The target was a DUF3277 family protein from Silvanigrellales.

Target sequence: MAIATYSPKDVKVIIGIAPMIGFADGSFVDIEFNEEAFKPFTGADGNHARTKNANESGKITIKLSQTSPCNDILSVIHNVDRETGNGIVPIIIKDNYGTTLVVGAECYIEKSPKIGYGKEIEAREWVFYVAKLKMHLGGNNVYGQLYDGGNK

Starting binder sequence: SDALEDEFLEALMAMAPPSPGRAKIIAEGIKEIFRKYGIPDAREFQRAFLKLSYEDKVEIVRRANKLNKAWLNGDPSALEAAEELAEKFEEVLQ

Here is the predicted structure of the unmutated complex.
């Protein structure tokens, strides 16, 4: 039985030209589509159909420690965007211990974090709107060895 | 490769309009920004960025946004450029 290895340090997040570091503890990246890909239909006689949704927009939430140096560049991106409307950036998220790859070519900061100061280090939640979210959800690389067999 | 790996590569190719040459141009643009502002590599980016004046920080963001617009308008694959950038980032994090 092979042991799968996962390291949060090997989840790479690149926003614009900036690699993200200094994530909050716990869940630090959330990615989701805004709407379901299909809407089911069941007719009065029990027939089934579905509508394919053209809306492929999504939301990427990045949770940084308040101590993260990345808060600085995200603040500048957001400030420039608010001043000029010129803050659309790509986002790339890759799990190097697996095959998951997420790309948003056109993303912008929809919601900057609320800021608090207290006794403990707090998370800062940066929310990005993604116009067209592309993703491949994969598993851990160890299962490729188990199922594939031939790559050894 | 197996069917899962092939589907992943086909998804990348479907999201990748035209040219590996455009991904290279974008990557060179990023390296030029790094050189201009004394950023040794992607690993040191955040540390170097913090030391810059606010005016320089804003100019870096403006230059990066221009690259991103050239990326989108010149239609290099966001995914192809993302893969190249991720690979360069991994080399630096060695």
């Amino acid at each position: 039985m092979a042991i799968a290895t996962y390291s949060p340090k090997d989840v790479k997040v690149i926003i614009g030209i900036a690699p993200m570091i200094g994530f909050a503890d716990g869940s630090f990246v959330d990615i989701e589509f805004n709407e379901e890909a299909f809407k089911p239909f069941t007719g009065a006689d029990g027939n089934h159909a579905r509508t394919k949704n053209a809306n492929e927009s999504g939301k990427i939430t990045i949770k940084l420690s308040q101590t993260s140096p990345c808060n600085d560049i995200l603040s500048v991106i957001h400030n420039v965007d608010r001043e000029t409307g010129n803050g659309i950036v790509p986002i790339i998220i890759k799990d190097n211990y697996g095959t998951t790859l997420v790309v948003g070519a056109e993303c912008y900061i929809e919601k900057s974090p609320k800021i608090g100061y207290g006794k403990e280090i707090e998370a800062r939640e940066w929310v990005f709107y993604v116009a067209k979210l592309k993703m491949h959800l994969g598993g851990n690389n160890v299962y490729g060895q188990l199922y594939d067999g031939g790559n050894k | 490769s197996d069917a899962l790996e092939d589907e992943f590569l086909e998804a990348l190719m479907a999201m990748a309009p035209p040219s590996p040459g455009r991904a290279k141009i974008i990557a060179e643009g990023i390296k030029e920004i790094f050189r201009k502002y004394g950023i040794p590599d992607a690993r040191e980016f955040q540390r170097a960025f913090l030391k810059l004046s606010y005016e320089d920080k804003v100019e870096i963001v403006r230059r990066a946004n221009k690259l991103n617009k050239a990326w989108l308008n010149g239609d290099p694959s966001a995914l192809e450029a993302a893969e190249e950038l991720a690979e360069k980032f991994e080399e630096v994090l060695q």

All structures and outcomes described here were predicted by computation and assessed at the binding interface, not measured.

## Variant 1: position 69

Binder lysine 69, which hydrogen-bonded from helix 4 to target Asn86, was changed to arginine. With this edit, the binder was predicted to hold the target about as firmly as the parent, the best design so far. Arg69 made the same bond, suggesting that either donor served, and the edit was not kept.

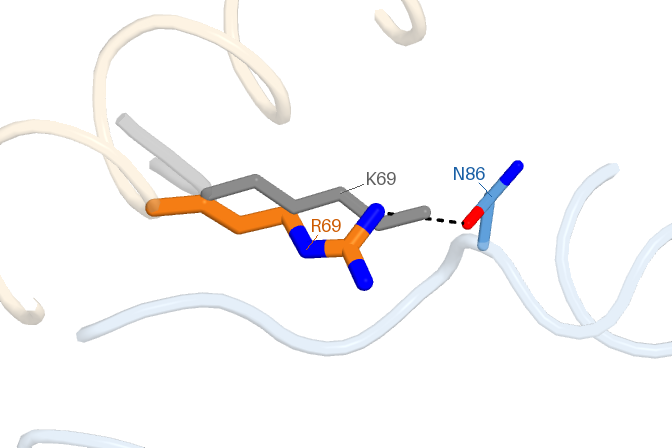
Lysine 69 to arginine beside target Asn86, with the old side chain gray, the new one orange and target residues blue. Dashes in these pictures mark polar contacts in a single prediction; the discussion ignores those that don't recur across predictions.

## Variant 2: position 2

Binder aspartate 2, a loop residue with no stable target contact, was changed to tyrosine. The variant behaved in the model as a binder equivalent to the parent. Tyr2 also found no lasting partner, and aspartate was retained.

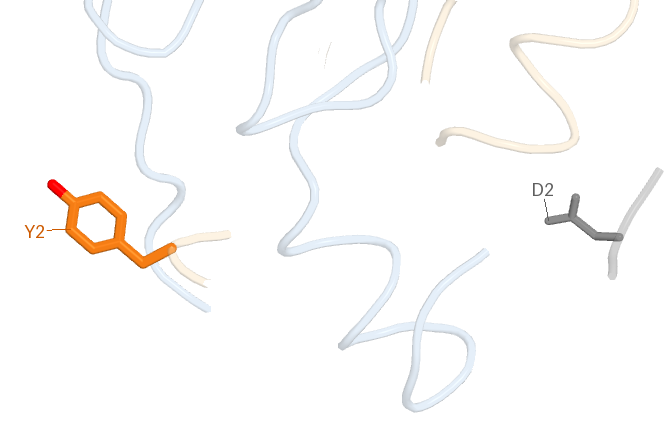
Aspartate 2 to tyrosine, with the old binder overlaid on the new pose and no target residue near enough to draw.

## Variant 3: position 72

In binder helix 4, leucine 72, which rested against target Ala105, was changed to methionine. Predicted affinity held steady. Met72 reached target Val89, Pro90 and Glu106 as well as Ala105, but the cost of ordering a flexible side chain may have offset the wider contact. The parent was unchanged.

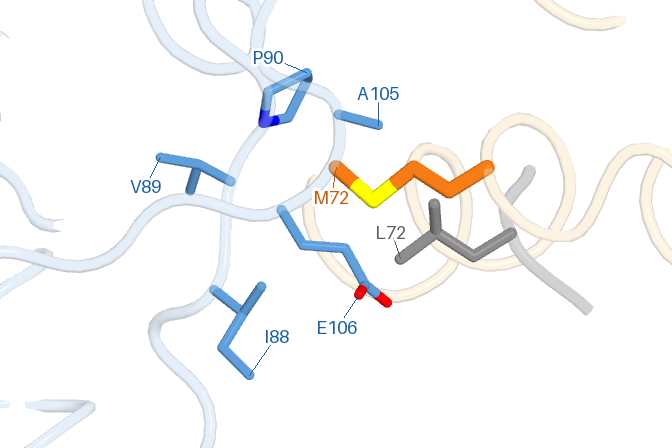
Leucine 72 to methionine, with target Ile88, Val89, Pro90, Ala105 and Glu106.

## Variant 4: position 30

Binder isoleucine 30, which touched target Ile17 from helix 2, was changed to valine. With valine, the binder was predicted to hold the target about as firmly. Val30 still met Ile17, so the missing methyl group appeared dispensable. The edit was not carried forward.

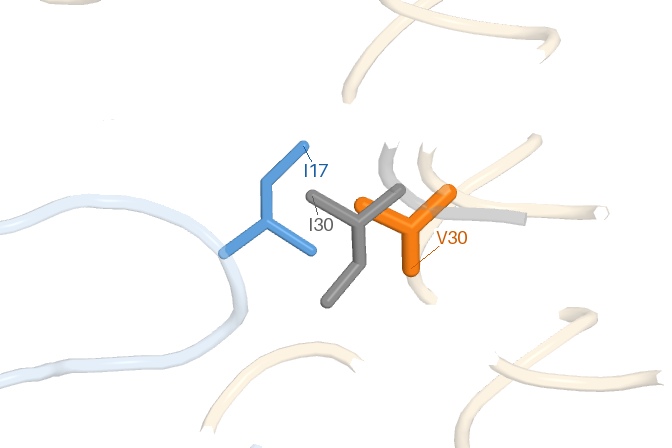
Isoleucine 30 to valine beside target Ile17.

## Variant 5: position 2

Binder aspartate 2, which lacked a stable partner on the target, was changed to isoleucine. The variant was modelled as an improved binder and became the parent.

Ile2 made no lasting contact either. Elsewhere, binder Glu7, Ala14 and Ala42 gained contacts with target Ile14, Val103 and Pro19, respectively, while binder Lys69 lost its bond to target Asn86. The pose may have shifted, but contacts at position 2 did not explain the gain.

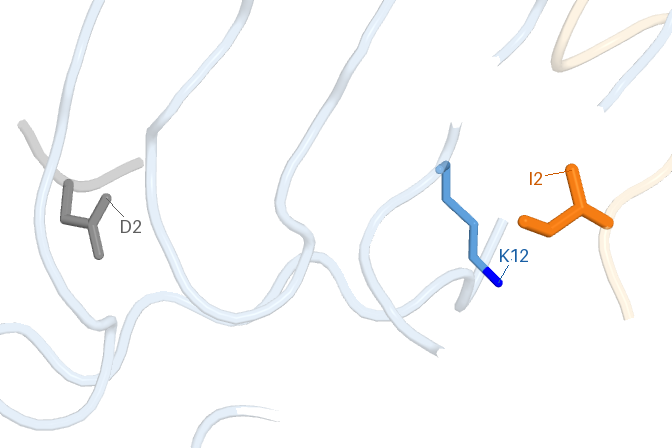
Aspartate 2 to isoleucine near target Lys12, with the old binder overlaid on the new pose.

## Variant 6: position 49

In binder helix 3, phenylalanine 49, which lay against target Ile73, was changed to methionine. Computed affinity stayed level, and the parent was retained. Met49 only grazed Ile73, while binder Glu10 gained contact with target Lys94. Another large nonpolar side chain could apparently stand in for the ring.

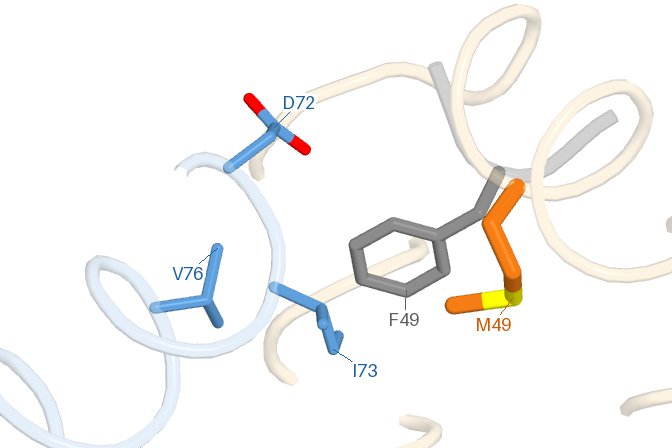
Phenylalanine 49 to methionine, with target Asp72, Ile73 and Val76.

## Variant 7: positions 6, 8, 50 and 57

Four binder edits were combined: aspartate 6 to isoleucine, phenylalanine 8 to glutamate, leucine 50 to alanine and lysine 57 to threonine. In helix 1, Asp6 had no stable contact and Phe8 touched target Ile17. Leu50 in helix 3 met target Pro69 and Asp72, and Lys57 in helix 4 touched target Val76 and formed a salt bridge with Asp72.

With these edits, the binder was predicted to hold the target far less firmly, and all were discarded. No reliable pose emerged. Loss of nonpolar packing and the salt bridge was a plausible cause, but no single edit could be blamed.

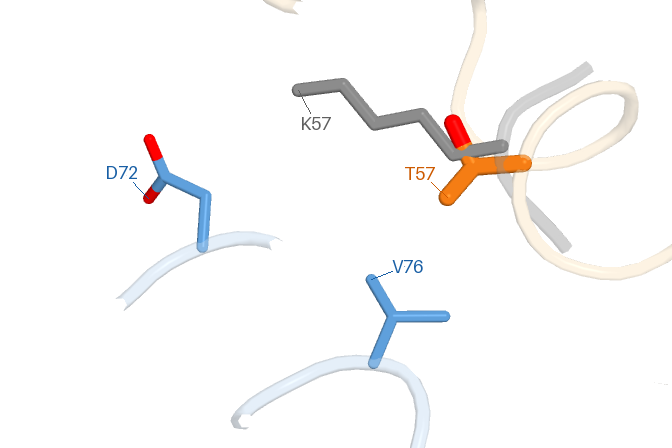
Lysine 57 to threonine, with target Asp72 and Val76.

## Variant 8: positions 7, 15, 45 and 68

The binder edits were glutamate 7 to lysine, methionine 15 to arginine, phenylalanine 45 to isoleucine and asparagine 68 to proline. In helix 1, Glu7 had touched target Ile14, and Met15 target Pro90 and Ala105. Phe45 in helix 3 had covered target Ile17, Ala18, Pro19 and Ile73, and Asn68 in helix 4 had met Pro90.

The variant was modelled as a severely compromised binder and was dropped. It could not be placed reliably on the target. Proline may have disrupted helix 4, and arginine may have suited its nonpolar site poorly, although neither effect was isolated.

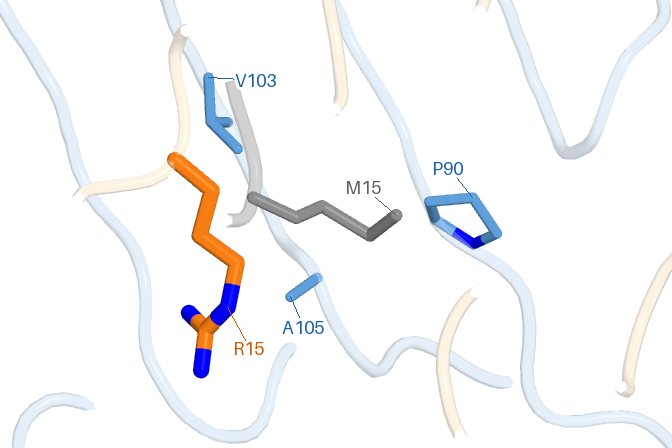
Methionine 15 to arginine, with target Pro90, Val103 and Ala105.

## Variant 9: position 72

Binder leucine 72, which in this parent lay against target Glu106, was changed to arginine. Predicted affinity rose, and the variant became the parent. Arg72 kept the contact and added a salt bridge to Glu106. Charge pairing, which neither leucine nor methionine could offer, probably accounted for the gain.

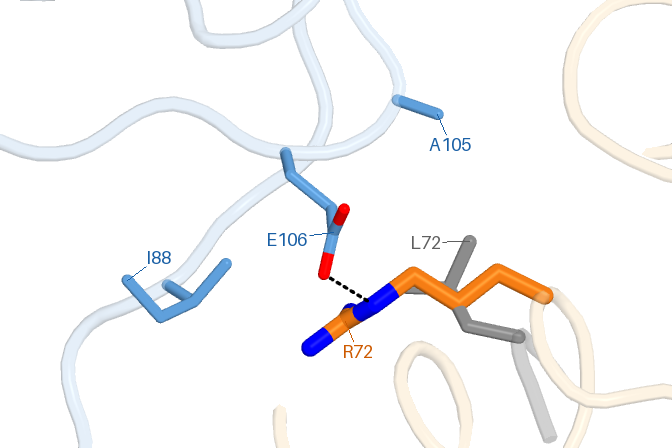
Leucine 72 to arginine, with target Ile88, Ala105 and Glu106.

## Variant 10: positions 46, 58 and 69

The binder received glutamine 46 to tyrosine, valine 58 to alanine and lysine 69 to arginine. Gln46 in helix 3 had hydrogen-bonded to the backbone of target Pro19 and touched target Ile21, Pro69 and Cys70. In helix 4, Val58 had met target Val80, and Lys69 had no stable partner.

With these edits, the binder was predicted to hold the target more firmly, and all three were kept. Tyr46 preserved the glutamine's contacts, Ala58 only brushed target Val76 and Val80, and Arg69 bonded to target Asn86. The tyrosine ring may have filled its largely nonpolar site better, but the contributions were not separated.

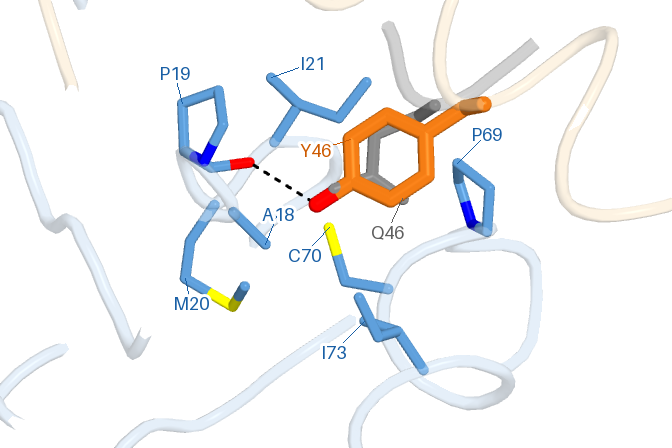
Glutamine 46 to tyrosine, with target residues including Pro19, Ile21, Pro69, Cys70 and Ile73.

## Variant 11: position 49

Binder phenylalanine 49, now touching target Asp72 and Ile73, was changed to asparagine. The variant behaved in the model as a much weaker binder and was discarded. Asn49 hydrogen-bonded to Asp72 but lost Ile73. Since methionine had been tolerated, the site appeared to need nonpolar bulk, which a hydrogen bond could not replace.

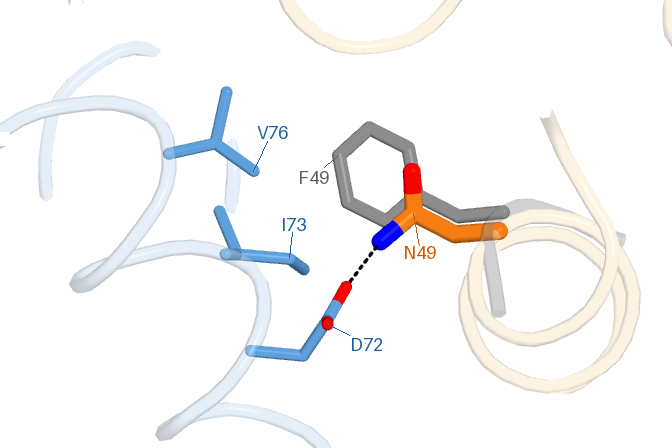
Phenylalanine 49 to asparagine, with target Asp72, Ile73 and Val76.

## Variant 12: position 65

In binder helix 4, asparagine 65, which hydrogen-bonded to the backbone of target Asn86, was changed to phenylalanine. Computed affinity held steady, and the edit was not adopted.

Phe65 nestled among target Ile77, Val80, Asn86, Gly87 and Val89. However, binder Tyr54 lost its contact with target Asn79 and its hydrogen bond to target Glu83, and binder Phe8 left target Gly16. These losses may have cancelled the new packing.

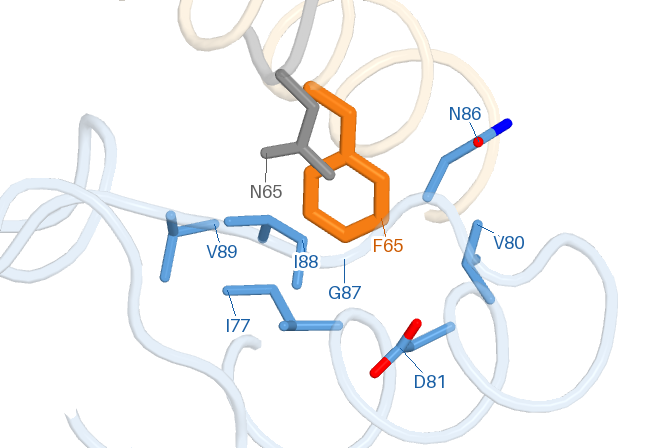
Asparagine 65 to phenylalanine, with target residues including Ile77, Val80, Asn86, Gly87 and Val89.

## Variant 13: positions 7, 11 and 16

The binder edits were glutamate 7 to valine, alanine 11 to serine and alanine 16 to asparagine. In helix 1, Glu7 had touched target Lys12 and Pro19, and Ala11 target Ile14 and Ile92. Ala16, in a loop, had no stable contact.

With these edits, the binder was predicted to hold the target about as firmly, so the parent stood. Val7 met target Ile14 and Pro19, while Ser11 and Asn16 made only glancing contacts, suggesting an even exchange.

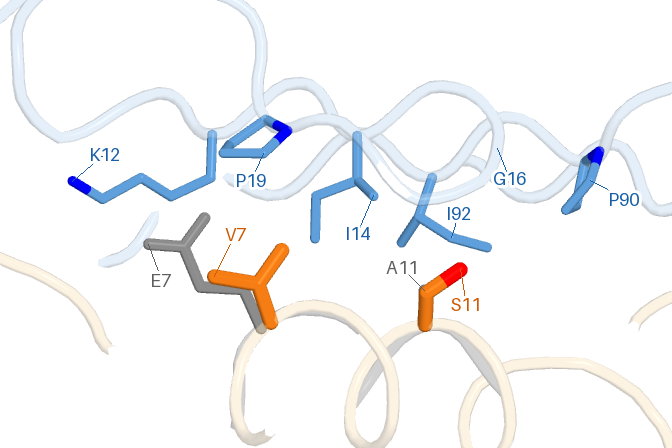
Glutamate 7 to valine and alanine 11 to serine, with target Lys12, Ile14, Gly16, Pro19, Pro90 and Ile92.

## Variant 14: position 2

Binder isoleucine 2, which lightly brushed target Lys12, was changed to arginine. The variant was modelled as equivalent to the parent and was not kept. Arg2 had no lasting contact, so the earlier gain at this position seemed unlikely to reflect specific packing by isoleucine.

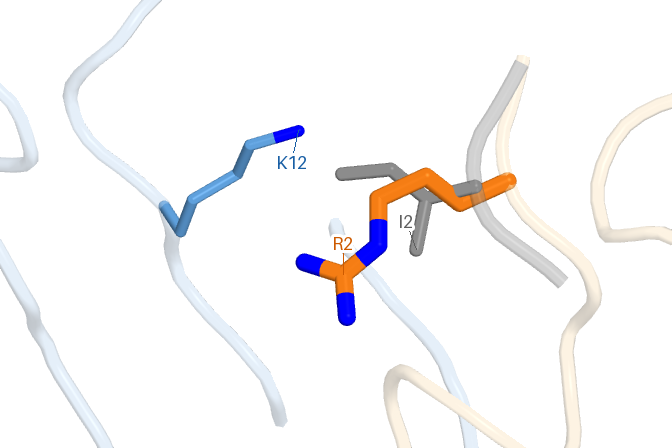
Isoleucine 2 to arginine near target Lys12.

## Variant 15: positions 7, 11, 16 and 68

Glutamate 7 to valine, alanine 11 to serine and alanine 16 to asparagine were repeated on the same parent, together with asparagine 68 to phenylalanine. Binder Asn68 had touched only target Pro90. Predicted affinity rose, and all four edits were carried forward.

Phe68 spanned target Gly16, Ile17 and Pro90, Ser11 hydrogen-bonded to the Gly16 backbone, and Val7 met target Ile14, Ile17 and Pro19. Binder Tyr54 and Phe8 lost the same contacts as in variant 12. Comparison with variant 13 pointed to Phe68, probably through broader nonpolar packing, although its benefit may have depended on the accompanying edits.

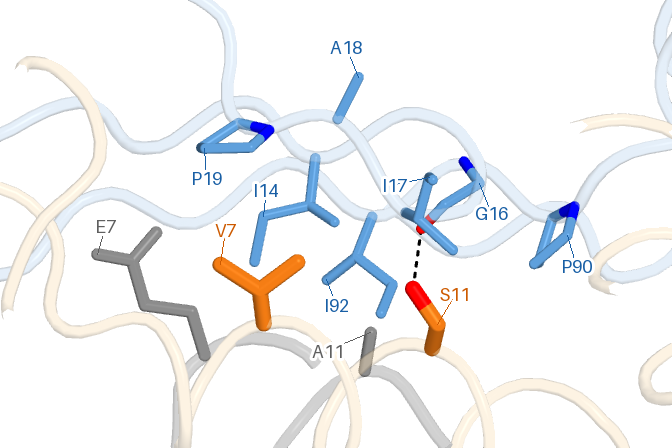
Glutamate 7 to valine and alanine 11 to serine, with target residues including Ile14, Gly16, Ile17 and Pro19.

## Variant 16: positions 16, 42, 69 and 72

The binder received asparagine 16 to alanine, alanine 42 to proline, arginine 69 to glutamine and arginine 72 to leucine. Asn16 had grazed target Lys134, and Ala42 in helix 3 had touched target Pro19. Arg69 had bonded to target Asn86, and Arg72 had paired with target Glu106.

With these edits, the binder was predicted to hold the target less firmly, and none was kept. Pro42 still met Pro19, but Gln69 lost the hydrogen bond and Leu72 the salt bridge. Variant 9 suggested that the missing salt bridge contributed, though the other edits may also have mattered.

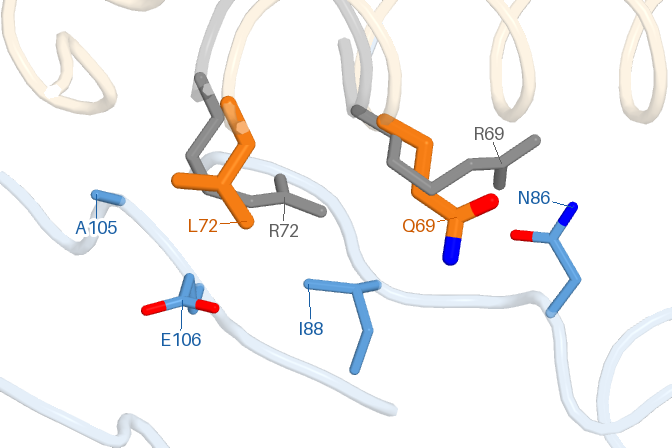
Arginine 72 to leucine and arginine 69 to glutamine, with target Asn86, Ile88, Ala105 and Glu106.

## Variant 17: position 65

Binder asparagine 65, still bonded to the backbone of target Asn86, was again changed to phenylalanine. The variant behaved in the model as an improved binder and became the parent.

Phe65 made the same contacts as in variant 12, while binder Leu4 lost target Pro19. This parent already lacked the Tyr54 and Phe8 contacts forfeited in that variant, so the new packing may have come at less cost.

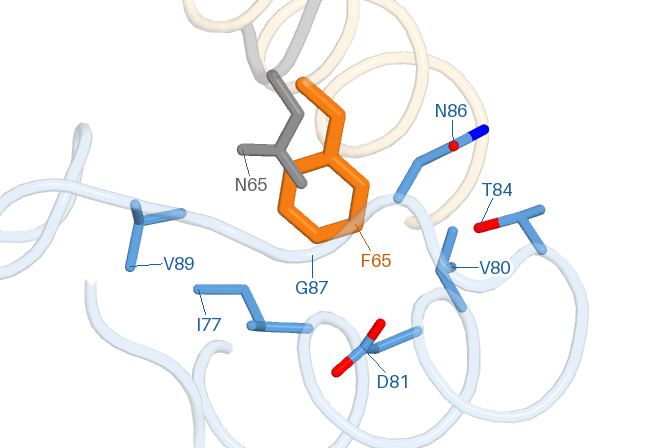
Asparagine 65 to phenylalanine, with target residues including Ile77, Val80, Thr84, Asn86 and Val89.

## Variant 18: position 65

Binder phenylalanine 65, seated among target Ile77, Val80, Asn86, Gly87 and Val89, was changed to leucine. Predicted affinity fell, and phenylalanine was retained. Leu65 reached only Gly87, suggesting that it was too small to span the patch between the target's helix and loop.

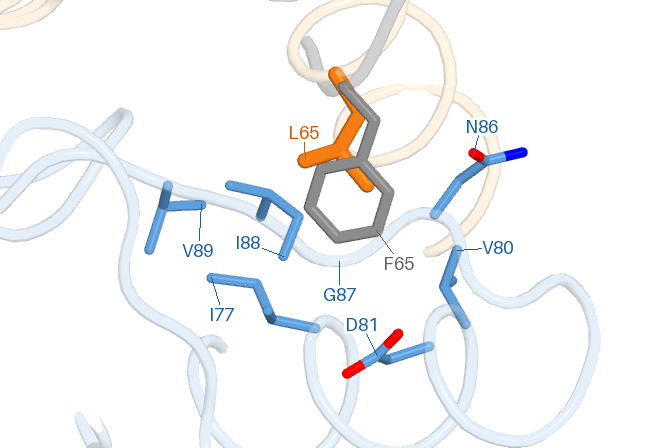
Phenylalanine 65 to leucine, with target residues including Ile77, Val80, Asn86, Gly87 and Val89.

## Final design and interface preferences

Variant 17 was the best design overall, with a confidently modelled interface and far better predicted binding than the start.

Final binder sequence: SIALEDVFLESLMAMNPPSPGRAKIIAEGIKEIFRKYGIPDAREFYRAFLKLSYEDKAEIVRRAFKLFRAWRNGDPSALEAAEELAEKFEEVLQ

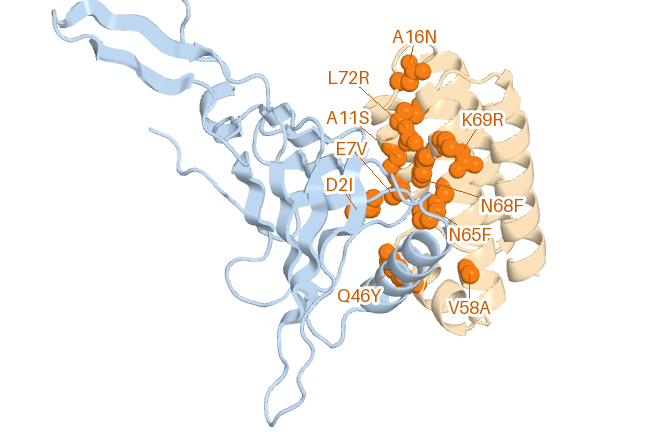
The whole final complex, with the target pale blue, the binder pale orange and side chains that differ from the start as orange spheres.

The predictions favored large nonpolar side chains over the target's hydrophobic patches. Binder Phe65 covered target Ile77, Val80 and Val89, although its benefit depended on the parent, and binder Phe68 covered target Gly16, Ile17 and Pro90. Position 49 accepted phenylalanine or methionine beside target Ile73. Binder Val7, Phe8, Met15, Phe45, Tyr46, Leu50 and Val61 extended this surface, though none was tested alone.

Among polar contacts, the predictions most clearly favored arginine at binder position 72, opposite target Glu106. The best design also paired binder Lys57 and Glu10 with target Asp72 and Lys94, and hydrogen-bonded binder Ser11, Tyr46 and Arg69 to target Gly16, Pro19 and Asn86, respectively. The predictions disfavored a small polar residue at binder position 49, leucine in place of Phe65 or Arg72, and combinations that removed packing while putting charge on nonpolar patches or proline within helix 4.